The target is a DUF6194 domain-containing protein from Actinoplanes.

Target sequence: MELDELAARICRLPEVVQLIAGPGTGAPELSWGDRFFFVGEDRMRPFATIVVRDVPGFDECSGLDRPGVFRLNLELGRSRFGDLFGFGPEEFAARRSGIDFATPDRWFPHPVYAVQSWASVVNPVTVDVDSLIGHARGRRR

Starting minibinder sequence: MKDKKRKRSPFLLPGMSDEQYDRVGKELGHDLEKDPESQEFMNKNPKKVVEVLKKVNDEYDERVR

Predicted complex (target, then binder):
């Protein structure tokens, strides 16, 4: 699935607003090209993001500095995170060394925000995204 | 006492609470709500920004357990 197609699917959900980081947006350059998805008037806490670059020293495990590579991130909440991975967000630190953050088309705990119940997928193709996107959106009012 | 509607950069860490966001501003010594000055500072100081983001995020992770 192409990035633009994925973004369009997210934006079809009710009251979803997309912001794309770039020059003149107030965004730091390290985030330019990344996309942030919000519900309604909230502009502080996205429920989904699409990131297109590594942030050295912070978020660099997925190899995002390659052409055409992107990572979808969703805030799933504790229950759905547990259903997806078979362990809770609080166990992430203990399991981190066994997790692959780079293989495309597989859900994995977010390399930075798994403790806050975020999950990620690099370049999804066959894996289900729609039900998880709908779940993440539905958690917001 | 809310004299101003809180405005916050939508492009900083998606899981960041208002407390963490305020802490990032204090650690950087900048008003994160003052564009374009805050954007210009962050673009000129990317290593410091990353250090502060990581510090604030790591402190939160330890707190949540």
């Amino acid at each position: 699935m192409e990035l633009d197609e994925l973004a369009a699917r997210i934006c079809r959900l009710p009251e979803v607003v997309q912001l794309i980081a770039g020059p003149g947006t107030g965004a730091p350059e390290l985030s330019w090209g990344d996309r942030f998805f919000f519900v309604g008037e909230d502009r502080m806490r996205p429920f989904a993001t699409i990131v297109v670059r590594d942030v050295p020293g912070f978020d660099e495990c997925s190899g995002l500095d390659r052409p055409g590579v992107f990572r979808l991130n969703l805030e799933l909440g504790r229950s759905r995170f547990g259903d997806l991975f078979g362990f809770g967000p609080e166990e992430f630190a203990a399991r981190r060394s066994g997790i692959d953050f780079a293989t495309p088309d597989r859900w994995f705990p977010h390399p930075v925000y798994a403790v806050q119940s975020w999950a990620s997928v690099v370049n999804p193709v066959t894996v289900d995204v729609d039900s998880l996107i709908g779940h993440a959106r539905g958690r917001r009012r | 006492m809310k004299d101003k509607k809180r405005k916050r950069s939508p492009f900083l860490l998606p899981g960041m609470s208002d407390e963490q966001y305020d802490r990032v501003g204090k650690e950087l010594g900048h008003d994160l709500e003052k564009d374009p000055e805050s954007q210009e500072f962050m673009n000129k100081n990317p290593k410091k920004v990353v250090e502060v983001l990581k510090k604030v995020n790591d402190e939160y992770d330890e707190r949540v357990r």

All structures and binding effects described here are computed predictions, not measurements.

What happens when the binder takes Ser9→Val and Gln39→Tyr together? Predicted binding is about the same, so the starting design remains the baseline. Gln39, in helix 2, rests against the target's Gly26 and Ala27 and hydrogen-bonds to the Ala27 backbone, whereas tyrosine only grazes Gly26. In the binder's loop, Val9 gives up serine's faint contact with that glycine.

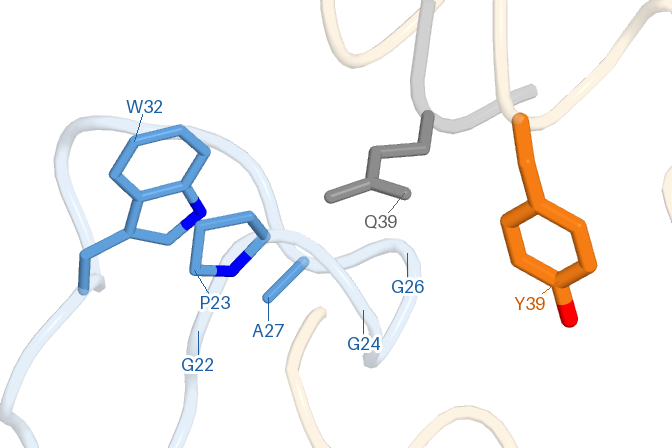
Gln39→Tyr near target Gly26 and Ala27, with the old side chain in gray, the new one in orange and target residues in blue. Only one of the repeated predictions is pictured each time, with dashes for its possible hydrogen bonds; the discussion ignores those that don't recur across predictions.

How does Gln39→Glu fare alone? Predicted affinity is essentially unchanged, and the baseline stays. Glutamate remains against target Gly26 but hydrogen-bonds to the backbone of Gly24 instead of Ala27, perhaps an even trade.

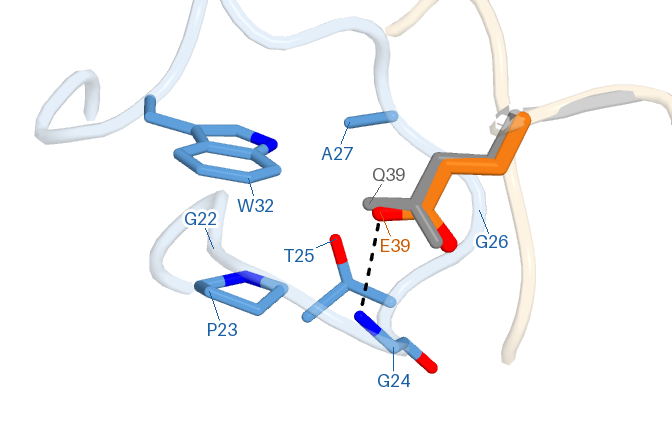
Gln39→Glu beside target Gly24, Gly26 and Ala27.

What about Ser9→Phe with Arg65→Val? This variant is predicted to bind about as well as the baseline and is set aside. The new ring lies against target Pro28, while the binder's last residue swaps a light touch on target Glu90 for one on Ala93. Added contact does not always bring a benefit.

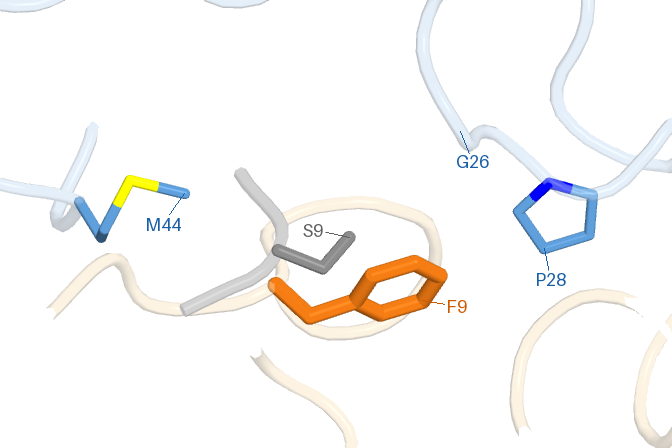
Ser9→Phe with target Gly26, Pro28 and Met44.

What do Phe11→Gln and Leu13→Val do in the binder's loop? Predicted binding is weaker. Phe11 normally sits among the target's Leu19, Ala21, Thr25, Ala27 and Phe36, while Leu13 skims target Phe58 and Tyr113. Polar glutamine plausibly suits the largely nonpolar patch less well, but the variant cannot be placed reliably on the target, so its contacts are unknown.

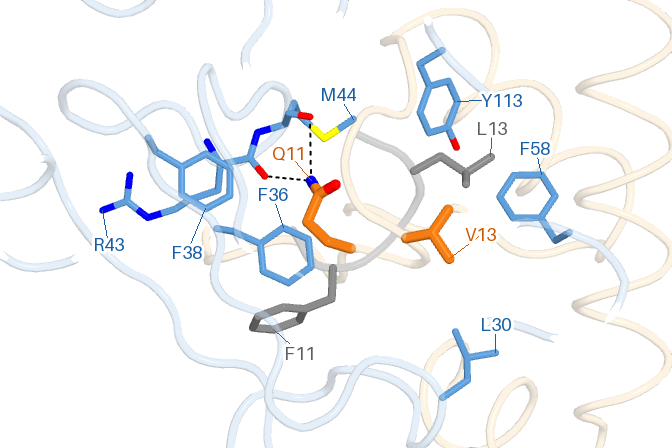
Phe11→Gln and Leu13→Val with target Phe36, Phe38, Phe58 and Tyr113.

Does Lys34→Leu, in the loop before helix 2, make a difference? Predicted binding is much stronger, and this becomes the baseline. Lysine has no lasting contact with the target, and leucine only brushes its Thr25 and Arg43. Elsewhere, binder Phe11 shifts from target Thr25 to Pro28, and binder Met16 meets target Tyr113. The nonpolar side chain may help the binder's loops settle, though these modest changes do not fully explain so large a gain.

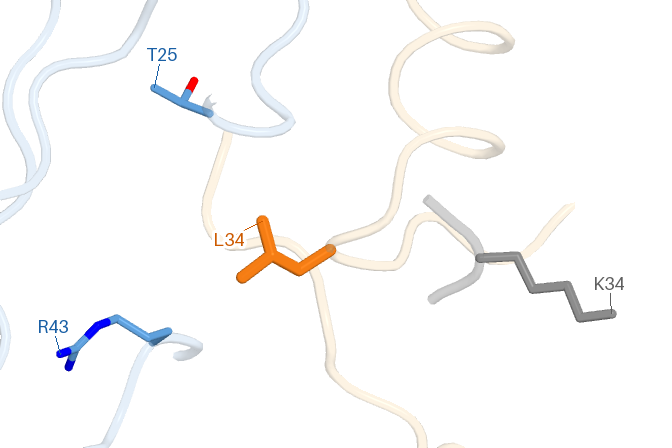
Lys34→Leu near target Thr25 and Arg43, with the old binder laid onto the new pose.

With Leu34 in place, what comes of Arg23→Lys and Gln39→Glu? The pair is predicted to improve binding, and both are carried forward. Position 23, in helix 1, stays off the target either way. Glu39 lies against target Gly26 and Ala27 and hydrogen-bonds to the backbone at Gly24 and Gly26. A carboxylate is a natural partner for a loop's exposed NH groups, but the same substitution was neutral earlier, so the gain may depend on Leu34 or Lys23.

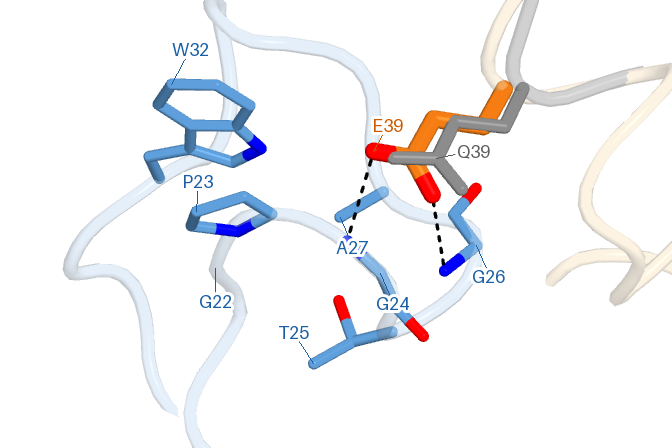
Gln39→Glu alongside the target loop from Gly22 to Ala27.

How does the binder respond to Gly15→Tyr and Val50→Tyr? Predicted affinity is far lower. Gly15, in the loop, lightly touches the target's Tyr113, Gln116 and Trp118, while its replacement leans on Arg45. In helix 3, position 50 trades target Gly57 for Leu30, Val55 and Phe58. Both rings find partners, but their bulk may disturb the fit nearby, where binder Leu12 loses target Leu30.

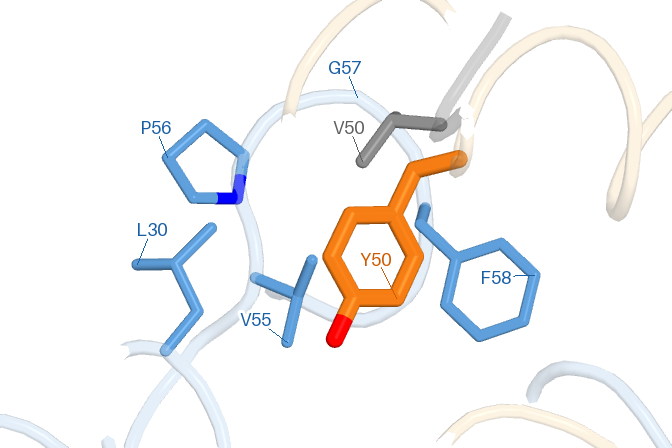
Val50→Tyr among target Leu30, Val55, Gly57 and Phe58.

And if Val50→Tyr is paired with Gly15→Gln? This is also a much poorer predicted binder than the baseline. Gln15 rests on target Gln116, and Tyr50 again meets target Leu30, Val55 and Phe58. The shared tyrosine is a suspect, but both variants also remove Gly15, so the causes cannot be separated.

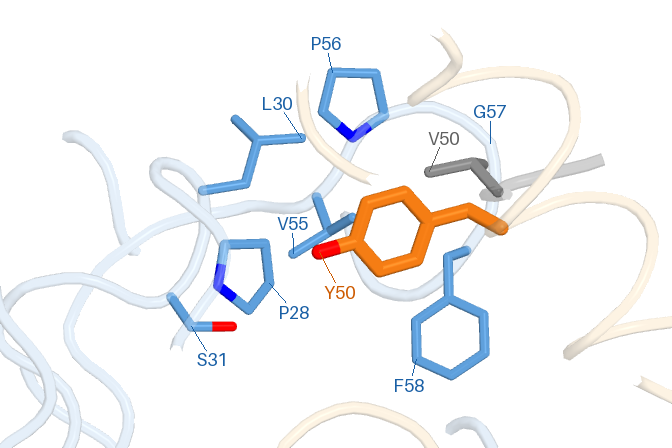
Val50→Tyr with target Pro28, Leu30, Val55 and Phe58.

What is the effect of Phe11→Arg together with Glu39→Arg? They are predicted to impair binding severely, and no dependable bound arrangement emerges. Chemistry suggests trouble at both sites: Arg11 brings a charge to the nonpolar patch around target Leu19 and Phe36, and the Arg39 side chain cannot accept backbone hydrogen bonds as glutamate does.

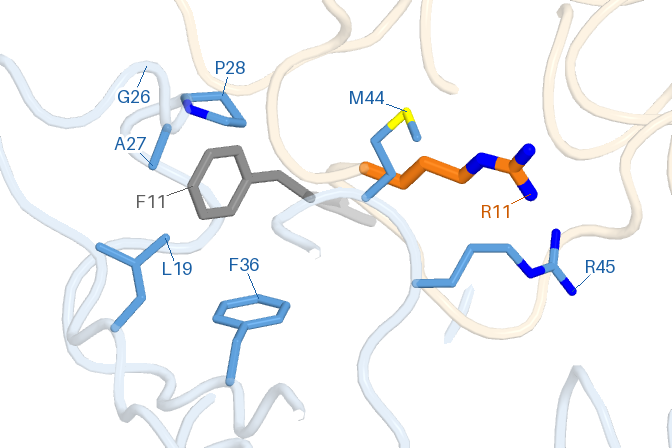
Phe11→Arg near target Leu19, Ala27, Pro28 and Phe36, with the variant laid onto the earlier design's pose.

Where do Leu12→Val and Lys54→Leu lead? Predicted binding is much weaker. In the binder's loop, Val12 keeps the backbone hydrogen bond to target Tyr113 and the contact with Pro28, but no longer reaches Leu30. Leu54, in helix 3, sits more firmly on target Phe58 than lysine does. The shorter side chain at position 12 may be the cost, though neither substitution is tested alone.

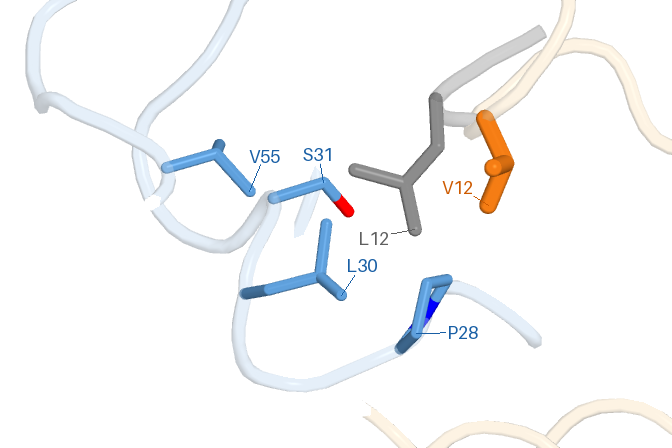
Leu12→Val beside target Pro28, Leu30 and Val55.

What follows from the loop substitutions Leu13→Met and His30→Phe? Predicted affinity is higher, and both join the baseline. Methionine, like leucine, only skims target Tyr113, and position 30 makes no persistent target contact before or after. Binder Glu39, however, gains contact with target Pro23 and a hydrogen bond to the Thr25 backbone. The benefit may therefore be indirect, arising from the binder's own shape.

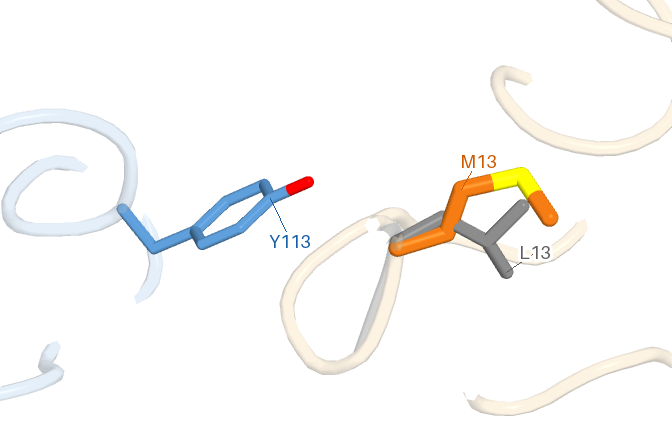
Leu13→Met next to target Tyr113.

How do Glu39→Gln and Leu53→Ile compare with this baseline? They are predicted to diminish binding. Gln39 keeps the hydrogen bond to target Gly26 but loses those to Gly24 and Thr25, along with the Pro23 contact. In helix 3, isoleucine meets target Phe58 just as leucine does. A looser hold on the target's loop is a reasonable explanation, although binder Leu12 also loses target Pro28 and Leu30.

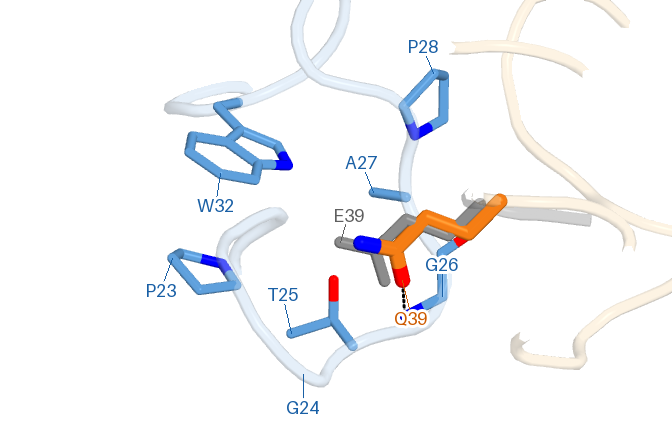
Glu39→Gln beside target Pro23, Gly24, Thr25 and Gly26.

Near the binder's N-terminus, what do Lys4→Val and Arg8→Phe bring? The variant is a far poorer predicted binder. Neither residue at position 4 engages the target. Arg8 lies against target Met44, close to the like charge of Arg45, and phenylalanine keeps the Met44 contact while removing that apparent repulsion. Binder Glu39 slips off target Pro23, but the contacts offer little to explain so large a drop.

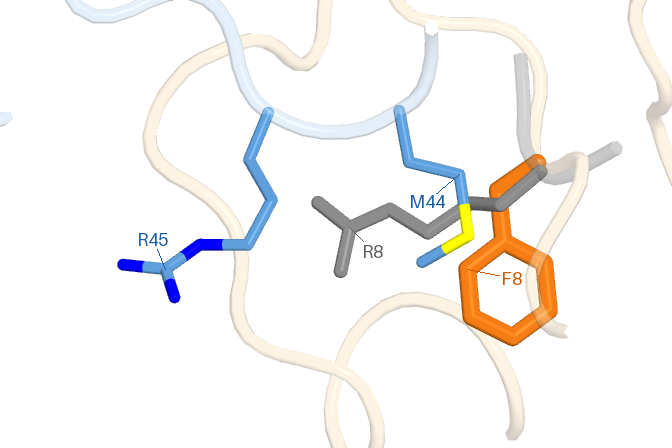
Arg8→Phe with target Met44 and Arg45.

What if Pro14→Gln accompanies Glu39→Asp? Predicted affinity is much lower. Gln14 touches the same target residues as proline (Pro46, Thr49, Tyr113 and Trp118) but lacks the ring that restrains the binder's loop. Aspartate keeps glutamate's charge on a shorter arm and loses the backbone hydrogen bonds, retaining only contact with target Gly26. Lost rigidity, lost reach or both could be responsible.

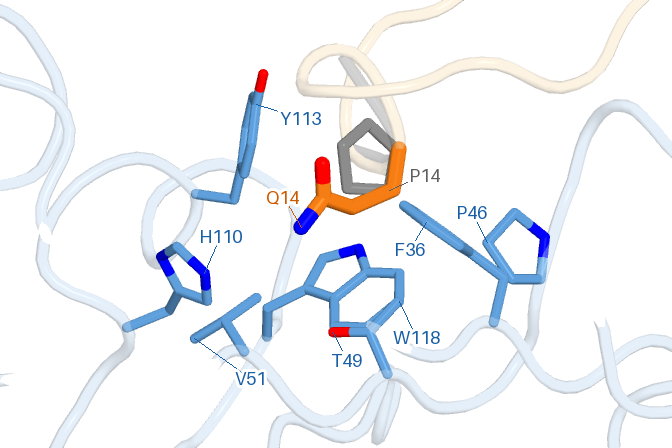
Pro14→Gln among target Pro46, Thr49, Tyr113 and Trp118.

How does Gly15→Ser work out with Asp61→Asn? Predicted binding is weaker. Serine nestles against the target's Tyr113, Gln116 and Trp118 and hydrogen-bonds to Trp118, while Asn61 in helix 3 makes fuller contact with target Val115. Yet binder Pro14 loses target Trp118, and binder Met16 loses target Tyr113. Even a small side chain at position 15 may gain its contacts at its neighbors' expense.

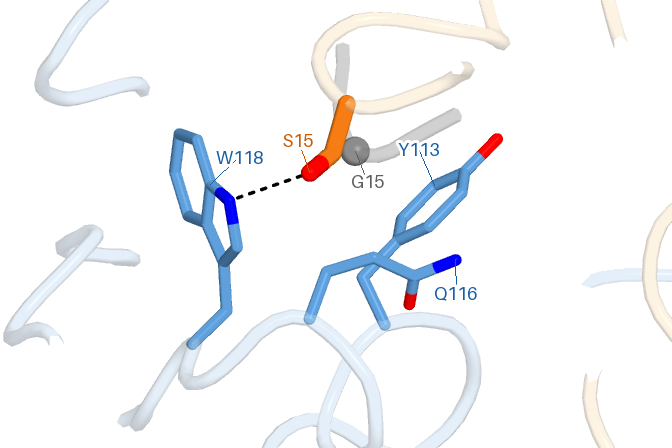
Gly15→Ser beside target Tyr113, Gln116 and Trp118.

What does Phe11→Leu do by itself? It is predicted to diminish binding sharply. Leucine still touches the target's Ala27, Pro28 and Phe36, but loses Leu19, Ala21 and Gly26. With no other substitution involved, the effect belongs to position 11. Being hydrophobic is apparently not enough here, and the broad aromatic ring seems necessary to span the patch.

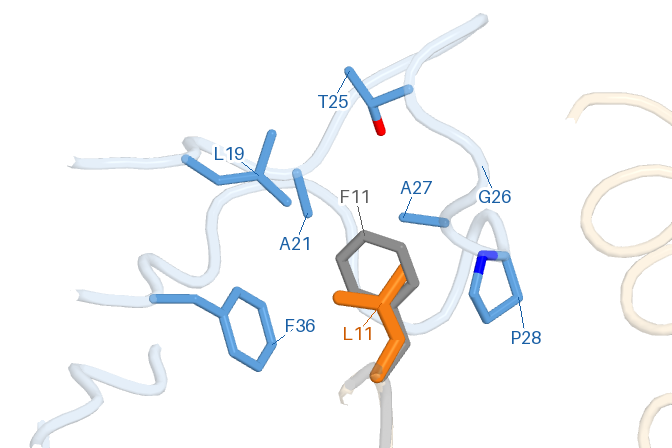
Phe11→Leu among target Leu19, Ala21, Ala27, Pro28 and Phe36.

How about Pro10→Gly combined with Val50→Ile? The result is much weaker predicted binding. Pro10, in the binder's loop, rests on target Phe38 and Met44, while glycine makes only glancing contacts and frees the backbone right next to Phe11. Ile50 keeps target Gly57 and adds Leu30, Val55 and Phe58. A floppier loop could explain the loss, but so could extra bulk at position 50, as in the tyrosine variants.

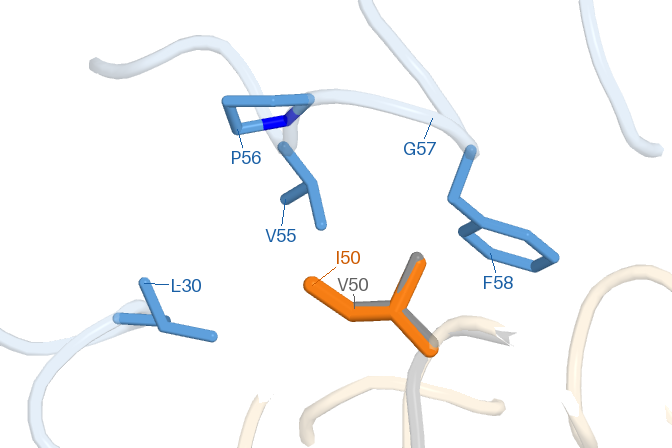
Val50→Ile with target Leu30, Val55, Gly57 and Phe58.

In helix 2, what results from Glu39→Ile and Asn43→Arg? Together they are predicted to impair binding greatly. Isoleucine's side chain cannot form hydrogen bonds and touches only target Gly26. Asn43 lies against target Pro28 and hydrogen-bonds to the Glu29 backbone, whereas arginine finds no stable partner. Losing these polar anchors together probably loosens the helix's hold.

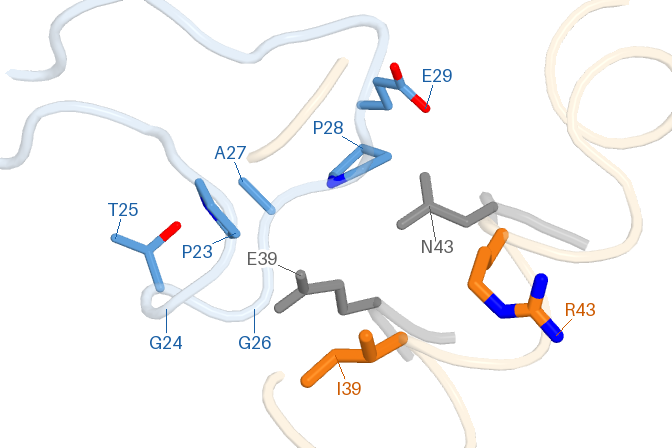
Glu39→Ile and Asn43→Arg along the target stretch from Pro23 to Glu29.

Does Arg8→Tyr alone change anything? Predicted affinity is lower. As with phenylalanine, the ring keeps contact with target Met44 and removes the like charge near Arg45, while binder Glu39 loses target Pro23. Arginine is preferred here despite its positively charged neighbor, for reasons the contacts leave unclear.

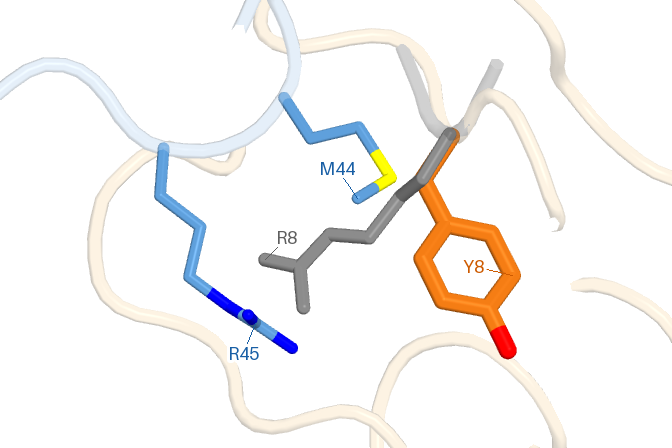
Arg8→Tyr next to target Met44 and Arg45.

The best design overall carries Leu13→Met, Arg23→Lys, His30→Phe, Lys34→Leu and Gln39→Glu. It is a far better predicted binder than the starting design, and its interface is modelled with confidence.

Final sequence: MKDKKRKRSPFLMPGMSDEQYDKVGKELGFDLELDPESEEFMNKNPKKVVEVLKKVNDEYDERVR

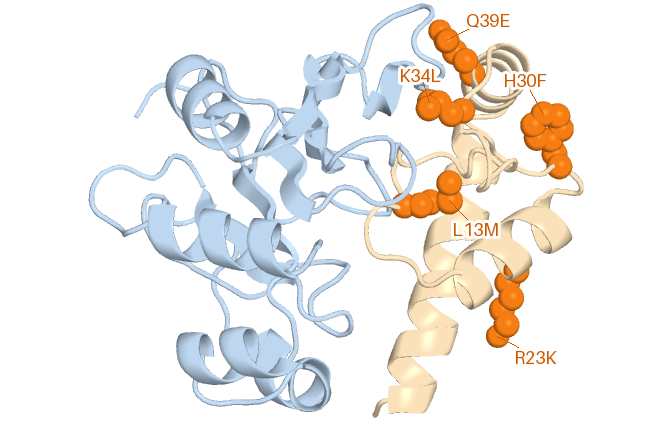
The whole final complex, with the target in pale blue, the binder in pale orange and the side chains that differ from the start as orange spheres.

Against this target, the predictions favor a binder built around a closely fitting, mostly nonpolar loop. The clearest requirement is phenylalanine at position 11, spanning the target's Leu19, Ala21, Pro28 and Phe36. Paired substitutions suggest, less firmly, keeping Pro10 against target Phe38 and Met44, a leucine at 12 to reach target Leu30, Pro14 against target Tyr113 and Trp118, and glycine at 15.

In helix 2, they favor side chains that hydrogen-bond to the target's backbone: glutamate at 39 for Gly24 through Gly26, and asparagine at 43 for Glu29. Helix 3 supplies a compact Val50 against target Gly57 and Leu53 against target Phe58. Residues with little direct contact also count, above all Leu34, and the pair of Met13 and Phe30.

The predictions argue against smaller, polar or charged residues at binder position 11 and against aromatic replacements for Arg8. Variants that add a side chain at 15, enlarge 50, or put aspartate, isoleucine or arginine at 39 are also poorer predicted binders, though always in combination with another substitution. New contacts at one position are best judged alongside what the rest of the interface loses.